A binder at this site has to cover aromatic and aliphatic side chains spread over several β-strands, while accommodating backbone polar groups and a nearby arginine. The target is the F-box/WD-40 repeat-containing protein At3g52030-like from Rosales, possibly a single domain of it. All structures and binding effects here are computed, not measured.

Target sequence: MAGIKTLCFNPCSHQVFAGTATGYGFCWDLRMGLLWKTRVSQNSVYSMQHQRNDASTLAVGGIDGVLRLLNQNTGEVISRCILDGYLSPSSQNTLGATQRTRGRRLSEDTAIDSILRSCRPPITCLAVGMKKVITTHNSKYIRIWKFD

Starting binder: GYEKMSKADNITTIKLNDDLDAEEIVKYLDVAIELILKIFGKKIKSEKKKDKGDKVIWTYIVEKDNKIEIMEFVYDKKKNELKIRLLAVFKLKN

A model of the two together, with the target as the first chain:
């Protein structure tokens, strides 16, 4: 089996990004070949998207529920984020598909396994905007991440 | 084991860029599929491409680890999705 879970093309840079079930991210330049290979996560990568209006940033999400921002050209992880904030069961809008949340940046030495899974539900798909990322999970909610 | 996962889950579905039209996606896939196969160490023995209008189908015969695999890549233009299938596996006897 191919083990590829996601593909993303950046037409401005002629780059192809791929994410794998084993936690790797890849980037190829279609003319020059492999640019970088990075073990992004110890677990499957499910979705990757480049930022259309900022040619430097690639968002990556997968089964460990950590949103990662990478340098598009080097594959270096710029930041790692999880959900920050309490989702109150009594005040939750069950009719809406959208929840606003703030990303909480993790320090480089933070062990992902030490974080409660409720703070990092798997990211199944993502989309990237100007200063925000939209993610889906194994729930009925779509989450919006705002970054300053 | 992984053989169980391969047999029970023979289809991988990948959603592709919303910002590219289907003809651009097909051009990128022509190159990207071969790069994917190379990364997984699969030696391409043959390839065939069919354009069926609303779908484009690549069929590859590849070899790895004394096995021959027939793999199918189907791009659905209406859904903007790539489906990857392992159609058959043959063990080489020699």
């Amino acid at each position: 089996m191919a083990g590829i879970k996601t593909l993303c093309f950046n037409p401005c840079s002629h780059q192809v990004f791929a994410g794998t079930a084993t936690g790797y991210g890849f980037c190829w330049d279609l003319r020059m070949g492999l640019l970088w290979k990075t073990r992004v996560s110890q677990n499957s990568v499910y979705s990757m998207q480049h930022q259309r209006n900022d040619a430097s940033t690639l968002a990556v999400g997968g089964i460990d529920g950590v949103l990662r921002l990478l340098n598009q050209n080097t594959g270096e992880v710029i930041s790692r984020c999880i959900l920050d904030g309490y989702l109150s069961p009594s005040s939750q809008n069950t009719l809406g598909a959208t929840q606003r949340t703030r990303g909480r940046r993790l320090s480089e030495d933070t062990a992902i396994d030490s974080i409660l899974r409720s703070c990092r539900p798997p990211i199944t798909c993502l989309a990237v905007g100007m200063k925000k990322v939209i993610t889906t999970h194994n729930s009925k909610y779509i989450r919006i991440w705002k970054f300053d | 084991g992984y053989e169980k996962m391969s047999k029970a889950d023979n289809i991988t579905t990948i959603k592709l860029n919303d910002d590219l039209d289907a003809e651009e996606i097909v051009k990128y896939l022509d190159v990207a599929i071969e790069l994917i196969l190379k990364i997984f160490g699969k030696k391409i023995k043959s390839e065939k491409k069919k354009d069926k209008g609303d779908k484009v189908i690549w069929t590859y015969i590849v070899e790895k680890d004394n096995k021959i695999e027939i793999m199918e890549f189907v791009y659905d233009k209406k859904k903007n999705e790539l489906k990857i299938r392992l159609l058959a596996v043959f063990k080489l006897k020699n």

In this first template, the binder's helix 1 lies against target I4, L7, F9, F26, W28 and L30, and its strand 2 sets I14 along target residues 4 to 7. In the connecting loop, N17 hydrogen-bonds to the backbone of target F9 and D19 forms a salt bridge with target R52. Residues belong to the binder unless marked as the target's.

The first step, D21→S in that loop, leaves predicted affinity about the same. Neither side chain holds a target contact, and the loss of packing between Y28 and target P11 has little apparent cost. The template stays as it is.

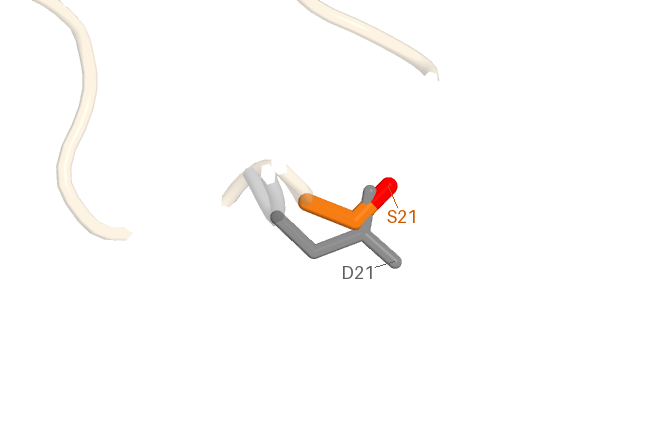
D21→S, with the old side chain gray and the new one orange; target residues, otherwise blue, are too distant to be drawn. Here and below, any dashes link polar atoms that lie close in one sampled model; the discussion ignores those that don't recur across predictions.

M71→Q, on strand 5, is expected to help. The methionine has no lasting partner, whereas glutamine rests against target M1, as I36, L37 and F40 now also do. The gain plausibly comes from gathering the start of the target chain against the binder. This variant becomes the template.

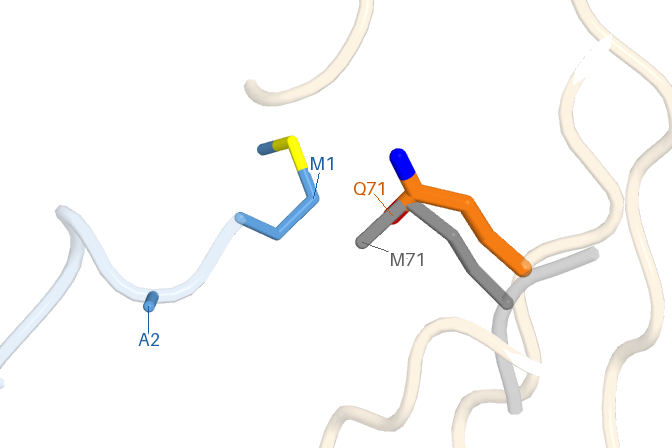
M71→Q beside target M1 and A2.

With D19→R and L20→E in the loop, predicted affinity decreases sharply. D19 had paired with target R52 and L20 had covered target F9 and P11; now the binder cannot be placed reliably. Arginine facing arginine and a carboxylate on a nonpolar patch are both likely liabilities. Neither mutation is kept.

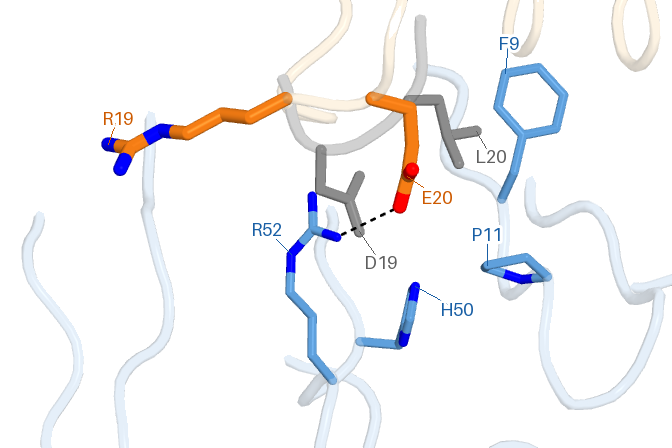
D19→R and L20→E with target F9, P11, H50 and R52.

Pairing N17→D in the loop with F73→L on strand 5 is computed to be strongly unfavorable. No dependable complex emerges, and the template stands. F73 only grazes target M1, so suspicion falls on N17 and its bond to the target F9 backbone. Aspartate lacks asparagine's side-chain hydrogen-bond donor, although this step does not isolate that effect.

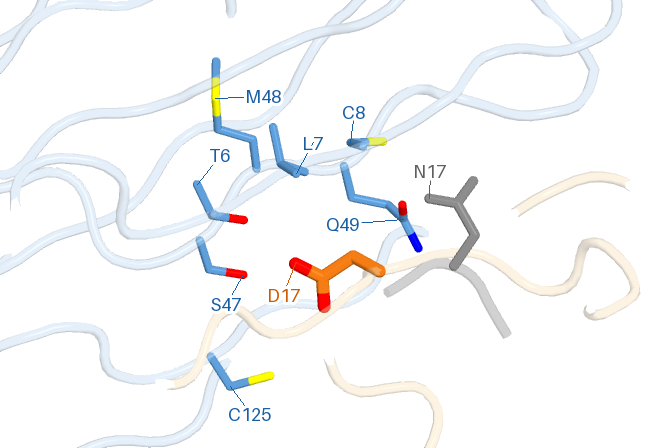
N17→D, laid onto the earlier design's pose, near target L7, C8 and Q49.

The next step combines I25→Y, E34→P and L35→M in helix 1, and the modelled interface improves. Tyrosine lies against target F9, which isoleucine had only brushed, and methionine reaches target L30 as well as W28. Position 34 makes no stable contact either way. The loop gains contacts with target C8 and P11 and a salt bridge from D18 to target R52, while I14 leaves target I4 and L20 leaves target F9. Fuller hydrophobic coverage may explain the gain, and all three mutations enter the template together.

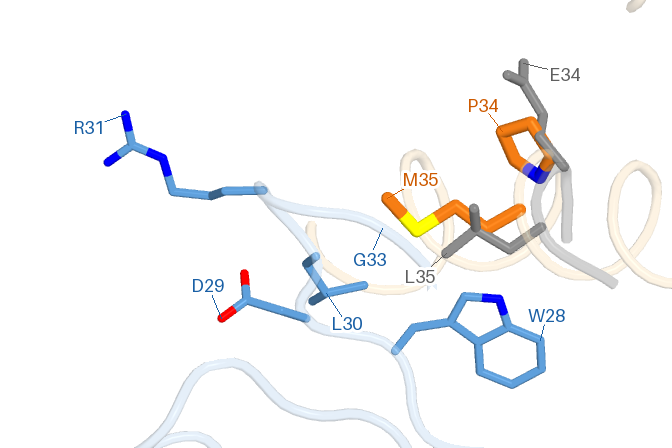
L35→M and E34→P with target W28, D29 and L30.

N17→G and D19→P in the loop, with F40→H in helix 1, are expected to hurt. Glycine gives up the bond to the target F9 backbone, though D18 takes it over. Proline loses D19's hydrogen bond to target H50, and the salt bridges to target R52 disappear. Histidine trades target M1 for packing and a backbone hydrogen bond at target A2. The new bonds apparently do not repay the losses, and the variant is dropped.

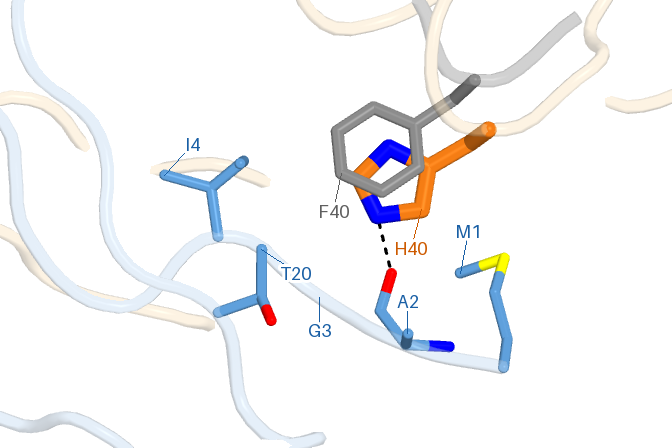
F40→H among target M1, A2, G3 and I4.

When F40→Y is made with Q71→K, the modelled interface deteriorates. Like histidine, tyrosine bonds to the backbone of target A2 and lets go of target M1, while lysine loses glutamine's by now faint touch on that same methionine. Contact with target M1 may be worth more than the added hydrogen bond. The template keeps F40 and Q71.

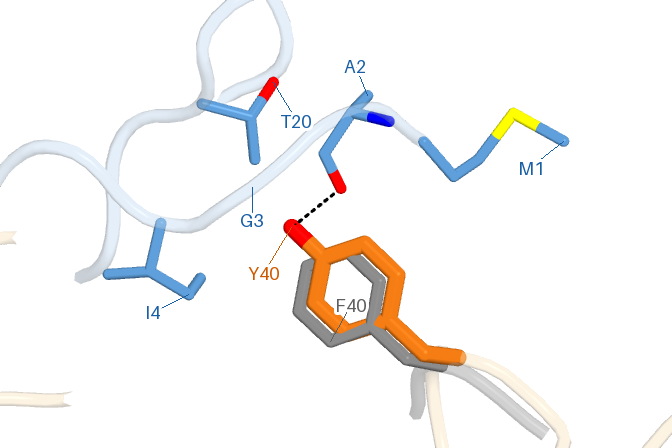
F40→Y among target M1, A2, G3 and I4.

N17→Y, A32→Y and M35→L together decrease predicted affinity greatly. The binder has no well-defined placement, and the set is discarded. Leucine at 35 was compatible with earlier templates, which makes the tyrosines likelier causes: one removes the amide that bonds to the target backbone, and the other puts a large ring where a small helix 1 alanine meets target F9.

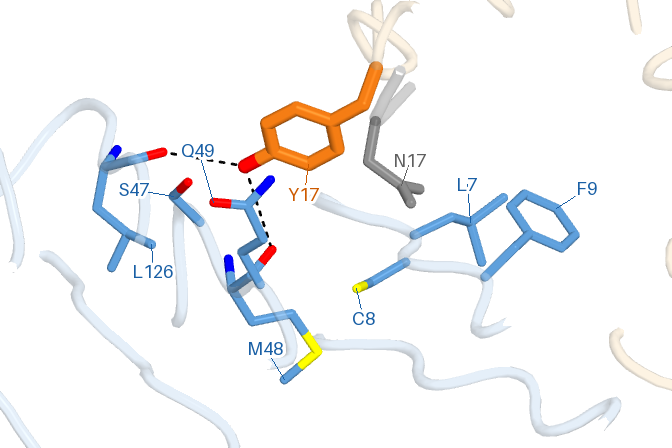
N17→Y near target C8, F9 and Q49.

T12→A on strand 2 and L29→I in helix 1 are computed to be highly unfavorable. Position 12 skims target I4 before and after, but isoleucine largely loses leucine's contact with target F9. N17 also leaves target C8 and gains a hydrogen bond to target Q49. A β-branched side chain may fit poorly at 29, though these modest shifts do not fully explain so large an effect. The template is unchanged.

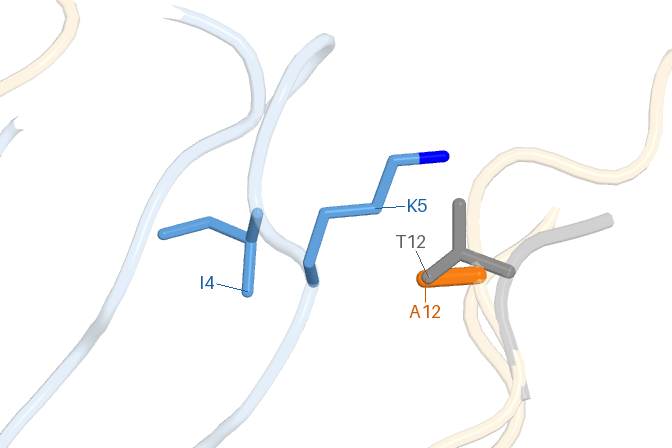
T12→A beside target I4 and K5.

With N17→H in the loop and L82→Y on strand 6, the modelled interface deteriorates severely. The binding arrangement becomes uncertain, and both are set aside. Histidine may not reproduce asparagine's hydrogen-bond geometry, and tyrosine may crowd a position where leucine only just reaches target L7.

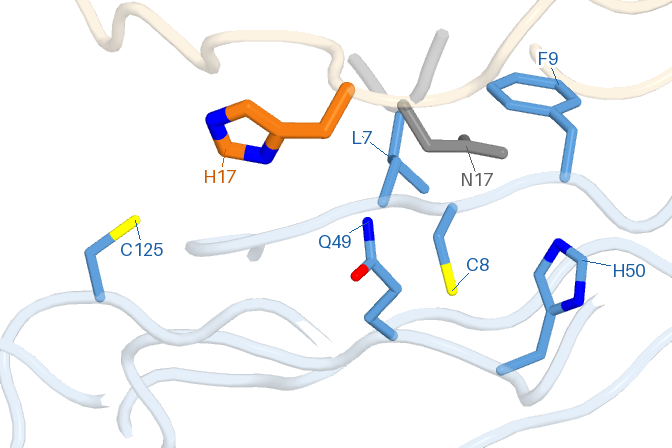
N17→H near target C8, F9, Q49 and H50.

A32→P, made alone, is expected to hurt badly. Alanine sits directly against target F9, whereas the proline variant finds no convincing docking position. Proline lacks the backbone NH that a helix uses, so it probably distorts helix 1 at a close contact. The template's P34, by contrast, has no steady partner on the target. A32 stays.

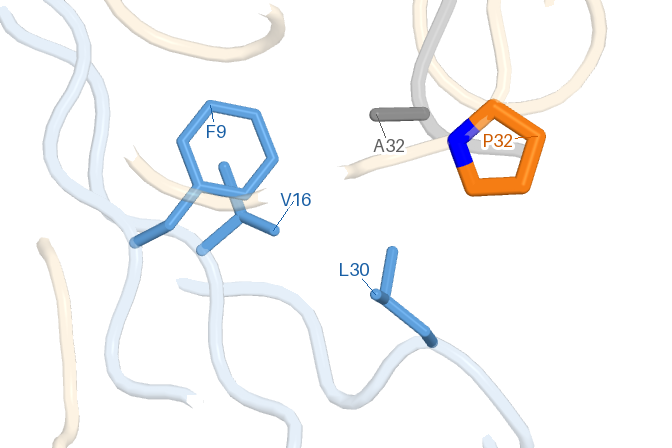
A32→P, laid onto the earlier design's pose, with target F9, V16 and L30.

With V31→I and I39→T in helix 1, predicted affinity increases. Isoleucine maintains the contact with target L30. Threonine preserves the packing against target F26, W28 and L34 and adds a hydrogen bond to that tryptophan, a plausible source of the gain, though not an isolated one. F40 also picks up target F26, while I36 loses target L7. Both mutations join the template.

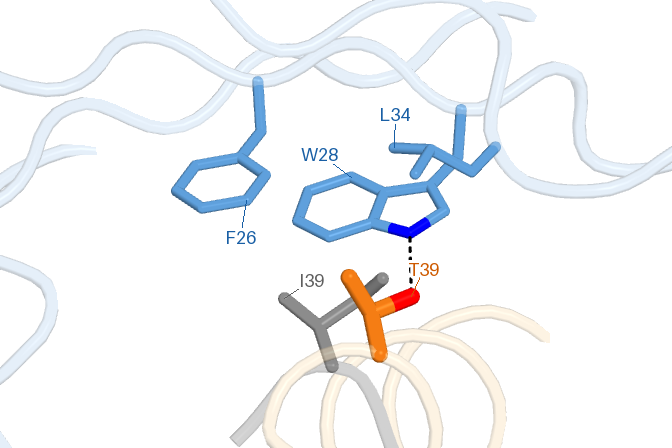
I39→T against target F26, W28 and L34.

L20→R in the loop and I36→E in helix 1 are computed to be very unfavorable. The old side chains cover target P11 and W28 respectively, and without them no trustworthy complex forms in the model. Burying charges against these rings would cost hydration with little in return, which may account for the result. The template retains L20 and I36.

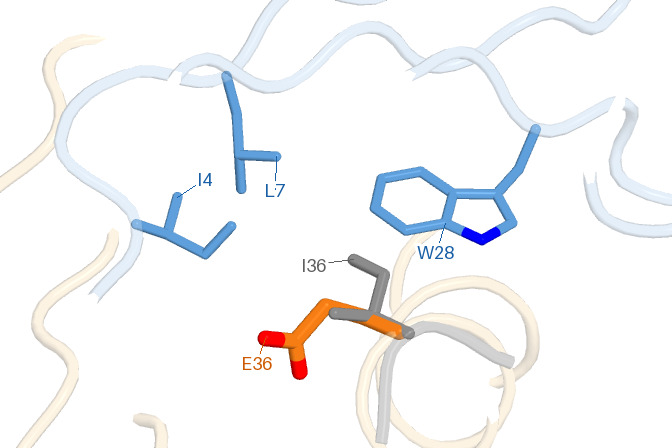
I36→E near target I4, L7 and W28.

Y28→F in helix 1 is computed to be roughly neutral. The ring still spans target F9, P11 and L30, but the hydrogen bond to target H14 goes with the hydroxyl. This suggests that the ring supplies most of the position's value. Y28 remains in the template.

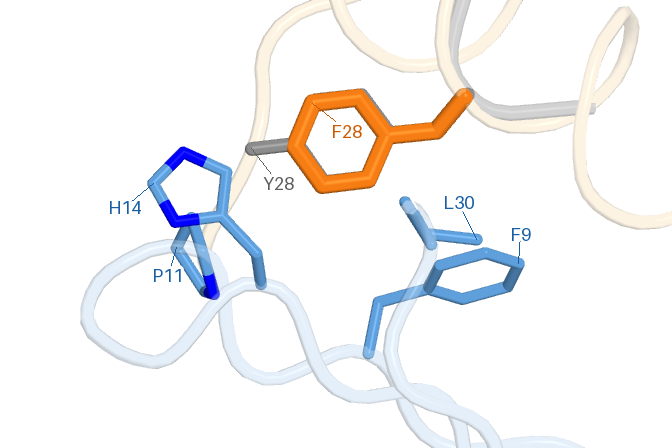
Y28→F with target F9, P11, H14 and L30.

After M35→F, farther along the helix, the modelled interface is about as good as before. Both side chains touch target W28, L30 and G33, so this patch seems to accept a flexible chain or a ring equally. The mutation is not carried forward.

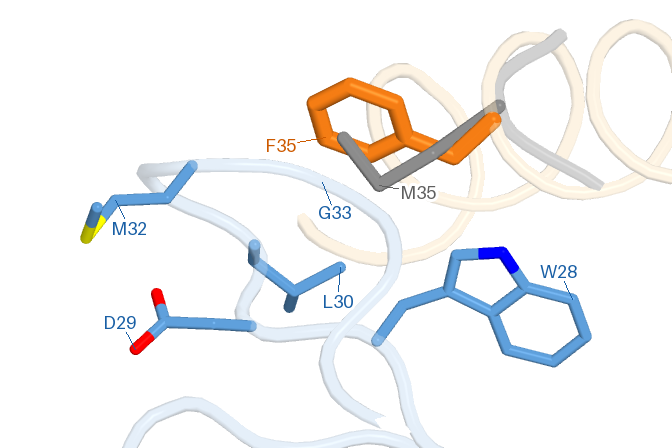
M35→F beside target W28, L30 and G33.

D19→E in the loop is expected to make little difference. Glutamate keeps the salt bridge to target R52, the hydrogen bond to target H50 and the contact with target P11, adding some packing against the histidine. The carboxylate appears to work at either length, and the template keeps D19.

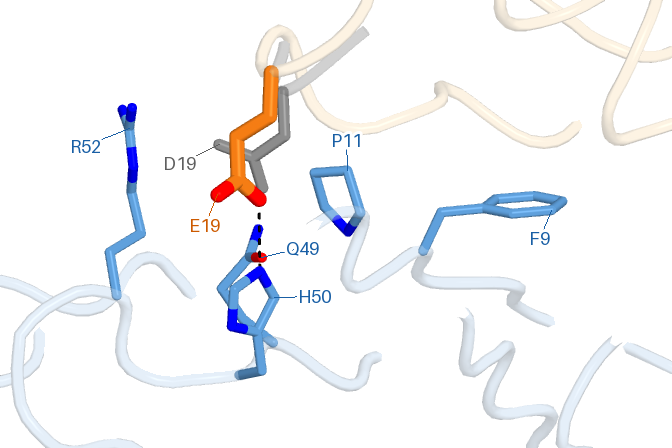
D19→E with target P11, H50 and R52.

The best design overall is the template that carries I25→Y, V31→I, E34→P, L35→M, I39→T and M71→Q. It is computed to be far more favorable than the starting binder, and its interface is predicted with confidence.

Final binder: GYEKMSKADNITTIKLNDDLDAEEYVKYLDIAIPMILKTFGKKIKSEKKKDKGDKVIWTYIVEKDNKIEIQEFVYDKKKNELKIRLLAVFKLKN

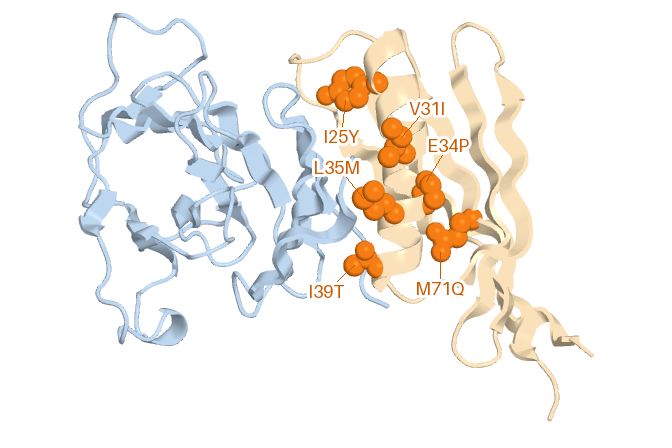
The final complex, with the target pale blue, the binder pale orange and side chains that differ from the start as orange spheres.

The predictions favor a binder that lays a largely hydrophobic helix across target F9, L30 and W28. Around target F9, that means aromatic rings at 25 and 28, leucine at 29 and a small alanine at 32. Toward target L30 and W28, it means isoleucine at 31 and 36, methionine or phenylalanine at 35, and a threonine at 39 that both packs and hydrogen-bonds. F40 covers target M1, I4 and F26, and I14 lies along target K5 to L7. In the loop, the favored side chains are asparagine at 17 for the target F9 backbone, either acid at 19 for target H50 and R52, and leucine at 20 over target P11.

The predictions argue against proline at 32. They also disfavor replacing N17, putting a positive charge at 19 or any charge at 20 or 36, β-branching at 29, bulk at 32 and polar rings at 40. These further cautions, like most of the gains, come from combined mutations, so each position's share remains an inference.